# Mutational analysis of a minibinder against a bacterial RNA polymerase sigma factor

The target was a bacterial RNA polymerase sigma factor.

Target sequence: MQAEQPDEELMLAYGAGNASAFEVLYSRHRGPLFRFMMRQVREHGTAEELYQDVWQRVITARERYRPEAKFTTWLYQIAHNRLTDHWRAQSHRPPAPEDAVERAEREPDPHTPERQLSAFEERRRLQLALEELPAEQREAVMLRLEQELSLEEIGEITGVGRETVKSRLRYALDKLRQRLNT

Starting minibinder sequence: MEKESILTILLYAKLLALKILLAIVELAAGGGASPATRRRMRRLRRRIRRVHAQLMAEVRANRAENRRRRAAQ

This is the structural model for those sequences.
């Protein structure tokens, strides 16, 4: 009988010295985690630095790890905490993310099929709409839709109650509906 | 770390956009979706599954191609 090994079992095996278990765990989560970080800070060098810091904390915690929540809940709590520290350190800086400039300057290849040109435009609109959200609303919607976490798990990650998460999602979705309907 | 293809990036964006649209429709309907709204939600869920499958196939193809390139040196 073969079943995909749960994240929690892999993390426990890693803590017991199984480096191969960490390779599996890392491979599963690296893409989604990096994308999540990019959506929050929108500058690639910064996202890469914070992303690496998250994994360093996972590695450092390996021997004391206990599976009291889903691994993804724990992982994204670490990511949230690192982002919060980042934003606090930069509370006085102007809000002009590099991604907005890069995105505005990126043009499709003139030989790109018409269907791909429309897809590039749709991606750009989605990115701009997400950037217009307040950070906490953007975070909640991404955790809900990309990581498929429950309202309670998102509350645990972000340090607020379930009803606050629900409100953040409602406001975020209302804003996204207005922005993407134009 | 392997770079994502342009098609992977676009499929991921399309998948996210469809999930957002479904969430918006579900929020507006609350507990009492009309038959037309229920049909729209079913169509969106089918599209999400299809795009997700396309994304996974593209990711697998990119990984296989990268392995072949490394083996060929």
């Amino acid at each position: 009988m073969q079943a995909e090994q749960p994240d929690e079992e892999l993390m426990l095996a890693y803590g017991a010295g199984n480096a191969s278990a960490f390779e599996v765990l890392y491979s599963r989560h690296r893409g989604p985690l990096f994308r999540f970080m990019m959506r929050q800070v929108r500058e690639h060098g910064t996202a890469e630095e914070l992303y690496q810091d998250v994994w360093q904390r996972v590695i450092t915690a390996r021997e004391r790890y206990r599976p009291e929540a889903k691994f993804t809940t724990w992982l994204y709590q670490i990511a949230h905490n690192r982002l919060t520290d980042h934003w606090r350190a930069q509370s006085h800086r102007p809000p002009a993310p590099e991604d907005a400039v890069e995105r505005a300057e990126r043009e499709p290849d003139p030989h790109t099929p018409e269907r791909q040109l429309s897809a590039f435009e749709e991606r750009r609109r989605l990115q701009l709409a997400l950037e217009e959200l307040p950070a906490e609303q953007r975070e909640a919607v991404m955790l809900r839709l990309e990581q498929e976490l429950s309202l309670e798990e998102i509350g645990e990650i972000t340090g607020v109650g379930r009803e606050t998460v629900k409100s953040r999602l409602r406001y975020a979705l209302d804003k996204l509906r207005q922005r993407l309907n134009t | 770390m392997e770079k994502e293809s342009i098609l992977t990036i676009l499929l991921y964006a399309k998948l996210l956009a469809l999930k957002i649209l479904l969430a918006i429709v579900e929020l507006a309907a609350g507990g009492g979706a009309s038959p037309a709204t229920r049909r729209r939600m079913r169509r969106l869920r089918r599209r999400i599954r299809r795009v997700h499958a396309q994304l996974m196939a593209e990711v697998r193809a990119n990984r296989a191609e990268n392995r072949r390139r490394r083996a060929a040196q």

Nothing was measured at the bench: all structures and all effects on binding were computed predictions.

## 1. Ile20 to Met

The first variant changed Ile20, in the binder's first helix, to Met. In the starting design, the isoleucine packed against Leu145 and Leu176 of the target. The mutation was predicted to be severely damaging, and the starting design was retained. The binder could no longer be placed reliably, so no contacts could be assigned to Met20. As both residues are hydrophobic, the likely issue was shape, with compact isoleucine fitting against the leucines better than a longer, more flexible chain.

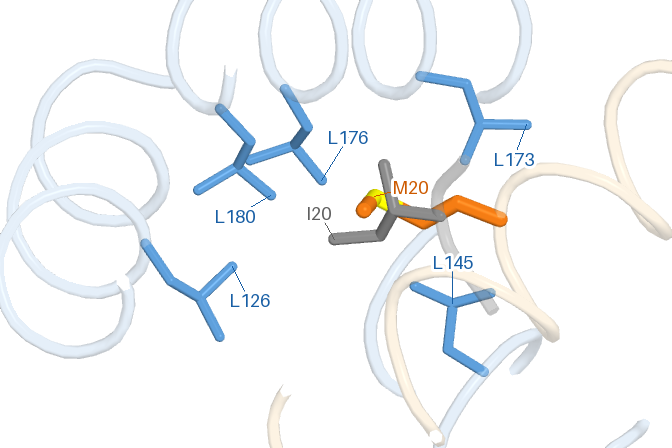
Binder Ile20 (gray) to Met (orange), with target residues Leu126, Leu145, Leu173, Leu176 and Leu180 in blue. Each close-up shows one of several predicted models, with close polar atoms joined by dashes; the text goes by what most predictions agree on, which may be fewer bonds.

## 2. Leu27 to Met

Further along the same helix, Leu27, which rested on the target's Arg170 and Leu173, was mutated to Met. This was expected to help, and the variant became the best design so far. Met27 kept the same partners, while binder Lys19 gained packing against target Leu145. A flexible side chain may have adapted better to a surface formed by a leucine and the aliphatic stem of an arginine.

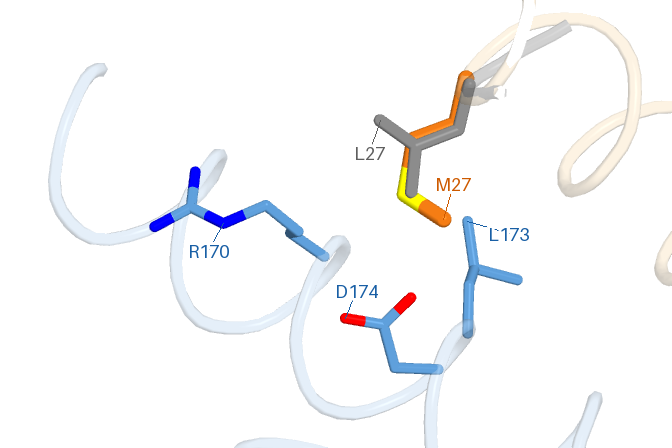
Leu27 to Met, with target residues Arg170, Leu173 and Asp174.

## 3. Ile24 to Gln

With Met27 carried forward, Ile24 of the first helix was changed to Gln. The isoleucine had lain against target Leu173 and Arg177. The mutation was expected to hurt badly and was discarded. No dependable bound arrangement emerged. A polar amide was probably a poor replacement for a side chain that had covered nonpolar surface, since burying it without hydrogen-bond partners is costly.

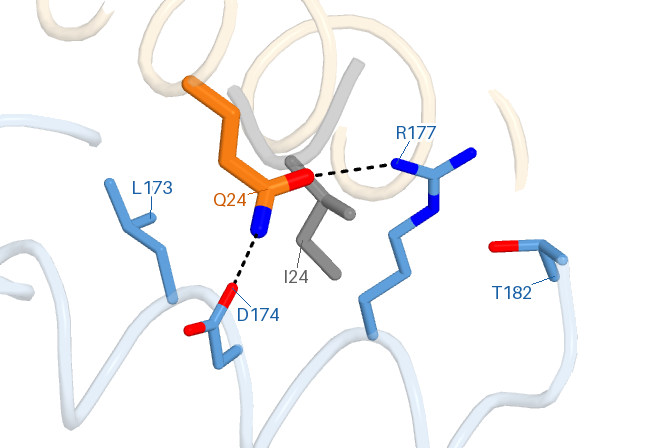
Ile24 to Gln, shown beside Leu173, Asp174, Arg177 and Thr182 of the target.

## 4. Arg63 to Ala

Arg63, in the binder's second helix, only grazed target Ser27 before it was shortened to Ala. The change was predicted to be tolerated, but brought no advantage and was not kept. Ala63 had no persistent contact with the target, and the neutral result suggested that the arginine had contributed little overall.

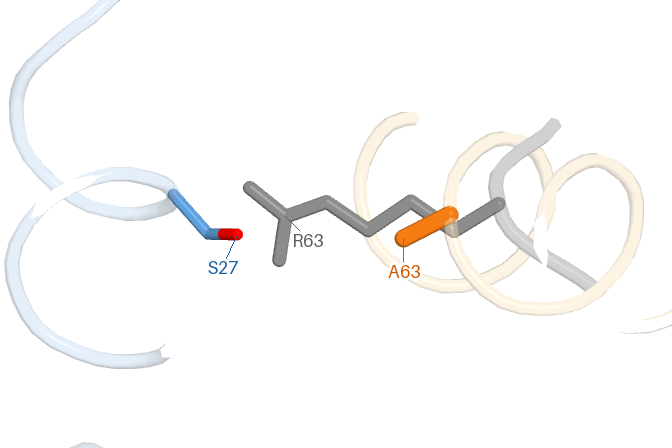
Arg63 to Ala, with the target's Ser27.

## 5. Leu16 to Glu

Leu16 of the first helix sat against target Leu126, Met142 and Leu145, and this variant replaced it with Glu. Predicted to be highly damaging, the mutation was dropped. The model gave no trustworthy position for the binder. The probable cause was the cost of stripping water from a carboxylate to place it among hydrophobic side chains, perhaps compounded by repulsion from the target's nearby Glu146.

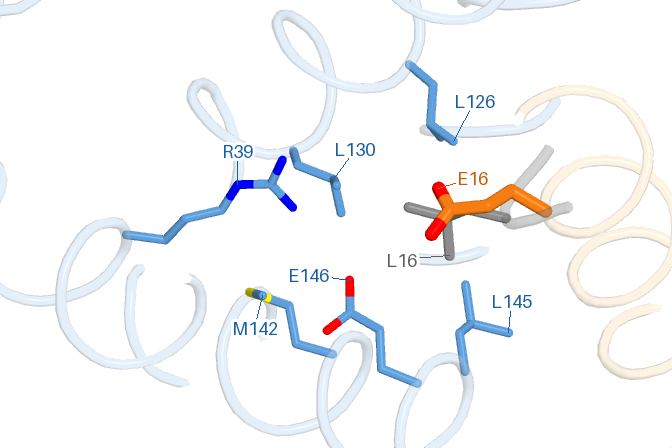
Leu16 to Glu, among target residues Arg39, Leu126, Leu130, Met142, Leu145 and Glu146.

## 6. Ile9 to Val

Early in the first helix, Ile9 leaned on target Arg123. Its mutation to Val was expected neither to help nor to hurt, so isoleucine stayed. Val9 still packed against Arg123, and binder Arg63 came close to the similarly charged target Arg30. Valine, also β-branched but one carbon smaller, apparently preserved enough of the packing.

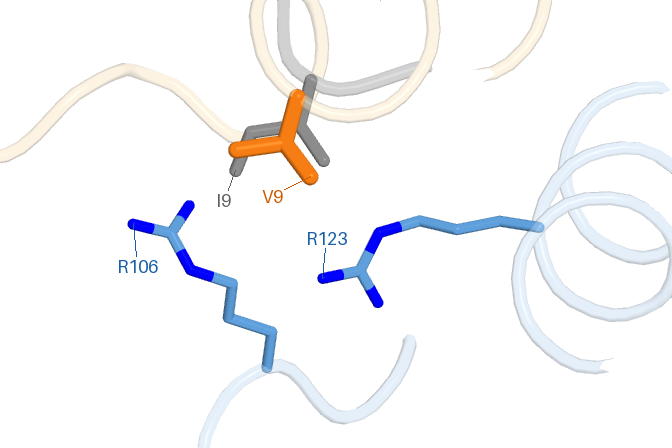
Ile9 to Val, with Arg106 and Arg123 of the target.

## 7. Ile6 to Trp

This variant enlarged Ile6, a first-helix residue in contact with target Arg106 and Phe120, to Trp. The prediction was that it would be tolerated, which left the best design so far unchanged. Trp6 met the same target residues. The site seemed to have room for an indole ring without rewarding its extra surface.

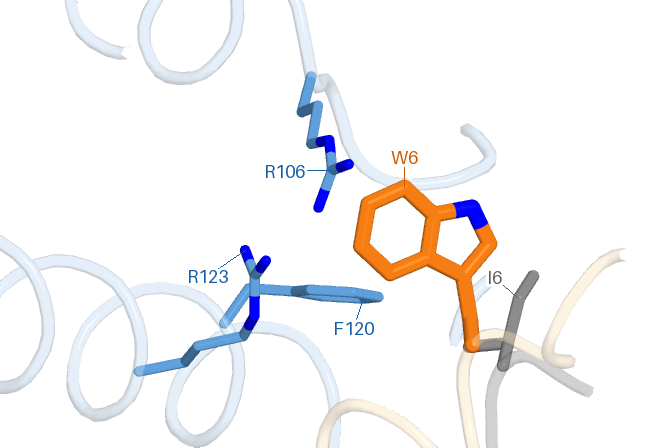
Ile6 to Trp, alongside target Arg106, Phe120 and Arg123.

## 8. Tyr12 to Arg

Tyr12, in the first helix, both hydrogen-bonded to target Arg35 and packed against it. Mutating it to Arg was predicted to be advantageous, and the variant carrying Arg12 and Met27 became the best design so far. Arg12 kept the packing against Arg35, but lost the hydrogen bond and brought like charges together. Arginines can stack despite their charge, yet these contacts did not explain the improvement.

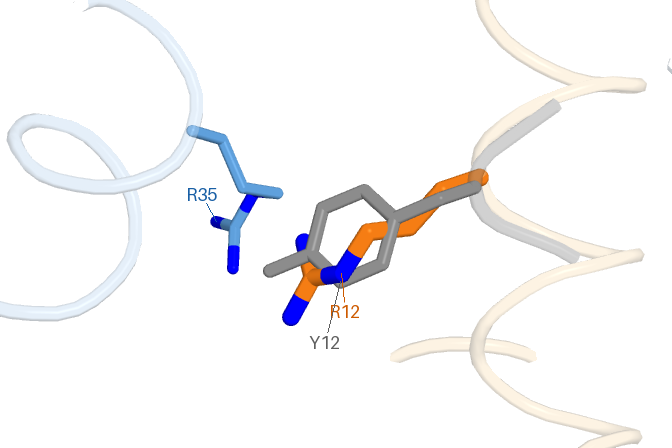
Tyr12 to Arg, with the target's Arg35.

## 9. Ala13 to Ser

In the design with Arg12 and Met27, the first-helix residue Ala13, which touched target Arg123, was changed to Ser. Little effect on binding was expected, and alanine was retained. Ser13 maintained the contact, presumably because it was similar in size, while its hydroxyl gained no hydrogen bond to the target.

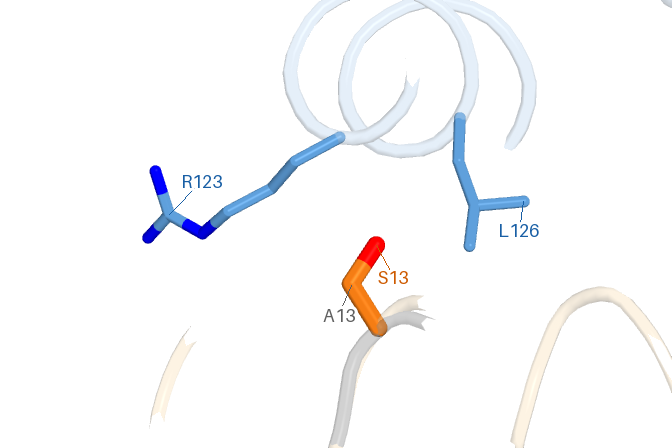
Ala13 to Ser, next to target residues Arg123 and Leu126.

## 10. Ile20 to Trp

Binder Ile20, still seated against target Leu145 and Leu176, was next mutated to Trp. The substitution was expected to hurt greatly and was not carried forward. As with methionine at this position, the binder found no reliable placement. Together, these variants suggested a closely fitted site where hydrophobicity alone was insufficient and neither extra length nor a bulky ring could be accommodated.

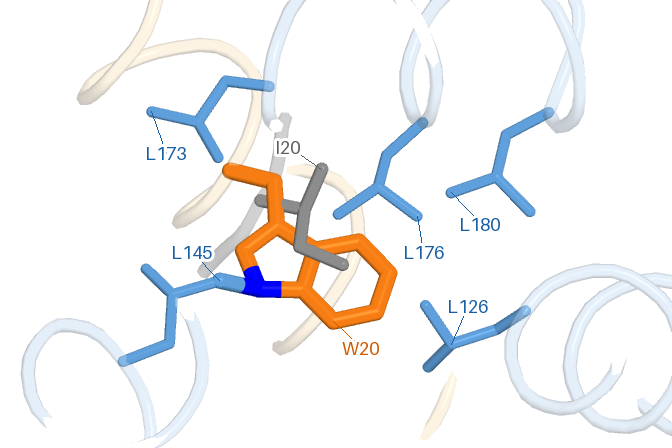
Ile20 to Trp, with Leu126, Leu145, Leu173, Leu176 and Leu180 of the target.

## 11. Ala17 to Gly

Ala17 of the first helix, in marginal contact with target Leu126, was reduced to Gly. This was predicted to be tolerated without benefit, and the variant was set aside. Gly17 likewise only brushed Leu126. The methyl group appeared to matter little, and glycine's tendency to loosen helices carried no evident penalty here.

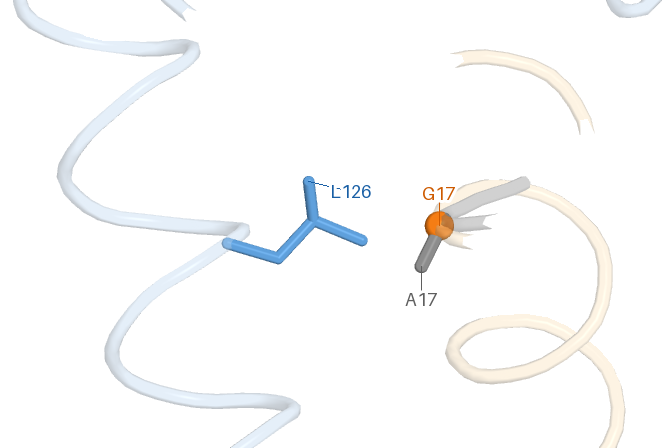
Ala17 to Gly, with target Leu126.

## 12. Ala57 to Val

Ala57 lay in the binder's second helix and had no lasting contact with the target. Changing it to Val was predicted to be neutral, so the best design so far stood. Val57 did not engage the target either, which probably accounted for the result.

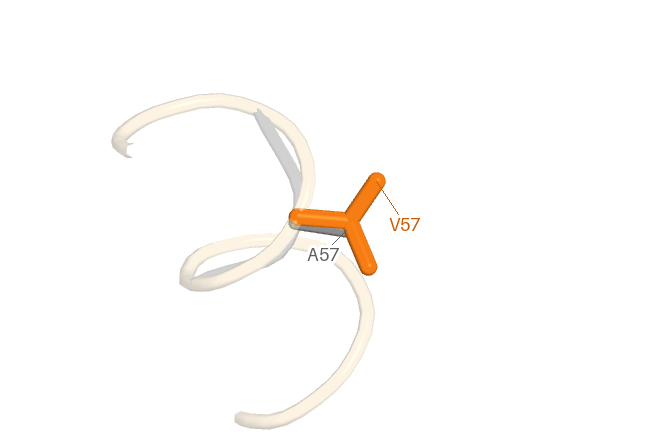
Ala57 to Val, with no target residue near enough to be shown.

## 13. Thr8 to Gly

Thr8, although part of the first helix, made no consistent contact with the target, and this variant replaced it with Gly. The mutation was expected to make little difference and was not adopted. Gly8 also lacked a regular partner on the target, so the side chain seemed dispensable for the modelled interface.

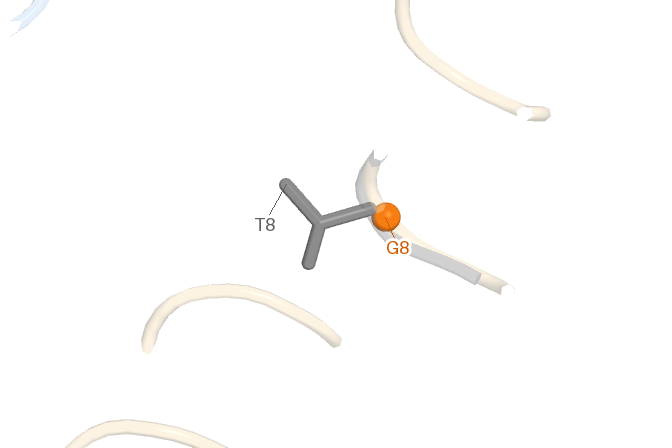
Thr8 to Gly, where no target residue lies close enough to be drawn.

## 14. Ala13 to Trp

Binder Ala13, whose methyl group lay on target Arg123, was mutated to Trp. The larger residue was predicted to be tolerated, though no better, and alanine remained. Trp13 reached target Arg39, Leu126, Gln127 and Leu130 as well as Arg123. Elsewhere, binder Leu10 gained contact with target Gln116, and binder Ile20 with target Leu126. The broader contact did not improve predicted binding, possibly because the cost of fitting the ring offset the added packing.

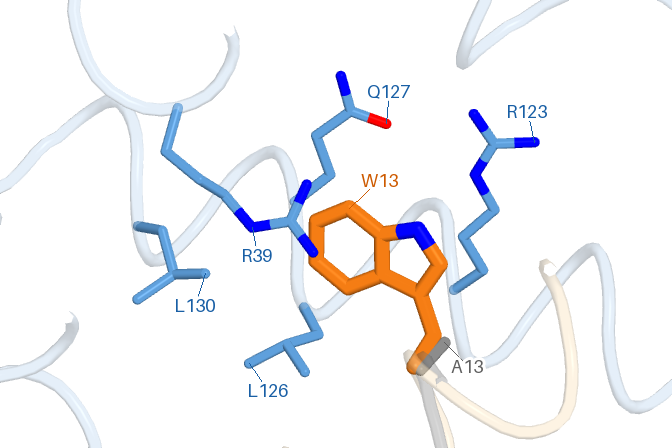
Ala13 to Trp, among target residues Arg39, Arg123, Leu126, Gln127 and Leu130.

## 15. Ala13 to Ile

The same Ala13, against target Arg123, was then changed to Ile. This mutation was predicted to be strongly damaging and was rejected. Ile13 touched target Arg123 and Leu126, but binder Leu10 lost its packing against target Phe120, as did binder Leu16 against target Leu145. Size alone could not be the reason, given the result with tryptophan. More plausibly, β-branching put bulk close to the backbone, where it could not swing away, and shifted the helix on the target.

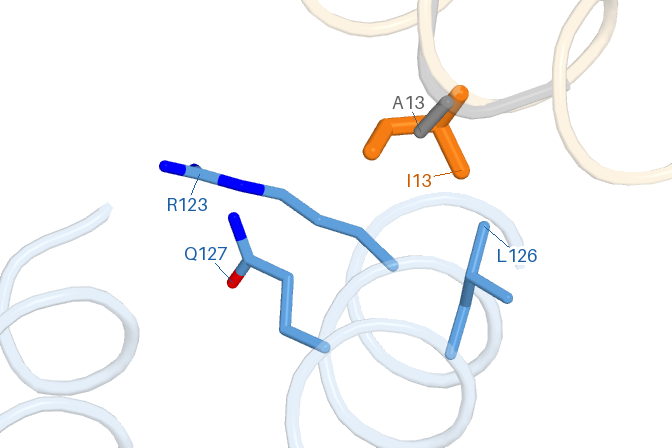
Ala13 to Ile, with the target's Arg123, Leu126 and Gln127.

## 16. Leu16 to Thr

Binder Leu16, which in the best design so far contacted target Leu126, Met142, Leu145 and Glu146, was mutated to Thr. The change was expected to hurt substantially, and leucine was kept. Thr16 still touched Leu126 and formed a hydrogen bond to Glu146, while binder Ile20 gained contact with target Leu180. However, the shorter residue no longer reached Met142 or Leu145. Taken with the glutamate variant, this suggested that the patch needed hydrophobic coverage, for which a hydrogen bond was no substitute.

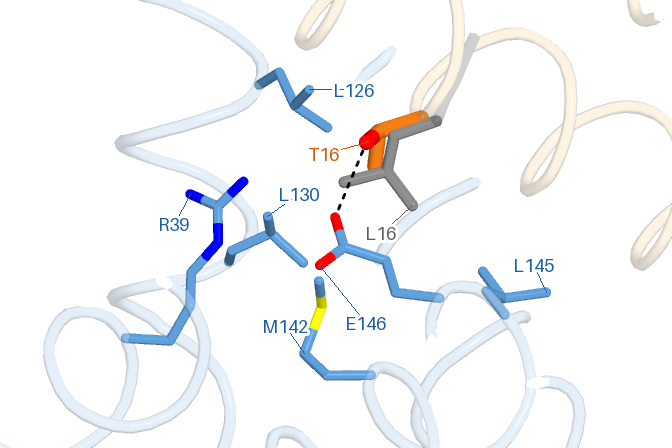
Leu16 to Thr, with target residues Arg39, Leu126, Leu130, Met142, Leu145 and Glu146.

## The final design

The best design overall combined Leu27 to Met with Tyr12 to Arg. It was predicted to be far better than the starting design, and its interface was modelled with confidence.

Final minibinder sequence: MEKESILTILLRAKLLALKILLAIVEMAAGGGASPATRRRMRRLRRRIRRVHAQLMAEVRANRAENRRRRAAQ

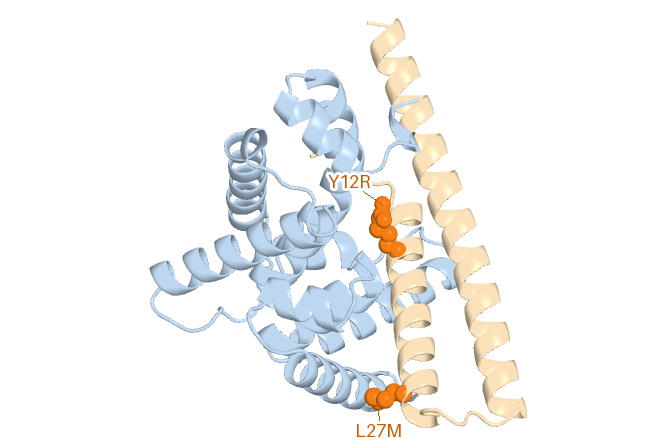
The final complex, with the target in pale blue, the binder in pale orange and the mutated side chains, Arg12 and Met27, as orange spheres.

## What the predictions favored

The predictions favored a helix presenting a closely fitted hydrophobic face to the target. At its center, binder Leu16 covered target Leu126, Met142, Leu145 and Glu146, binder Ile20 met target Leu145 and Leu176, and binder Ile24 met target Leu173 and Arg177. Each of these medium-sized aliphatic residues far outperformed the replacements tried. Binder Ala23 extended the face over target Leu173, and at position 27 methionine was preferred to leucine against target Arg170 and Leu173.

Toward the binder's N-terminus, Ile6, Ile9, Leu10 and Ala13 covered the target surface formed by Ala119, Phe120 and Arg123. This region was more permissive, accepting Trp at position 6, Val at 9, and Ser or Trp at 13. Arginine was favored over tyrosine at position 12, for reasons that remained unclear. Salt bridges joined binder Glu4 to target Arg35 and binder Lys19 to target Glu148, although neither was tested by mutation. The changes at binder positions 8, 17, 57 and 63, which had little or no target contact, were neutral.

The changes to avoid, according to the predictions, were polar or charged residues at position 16, a polar residue at 24, longer or bulkier side chains at 20, and β-branched isoleucine at 13. Preserving the fit of the hydrophobic face appeared to matter more than adding contacts.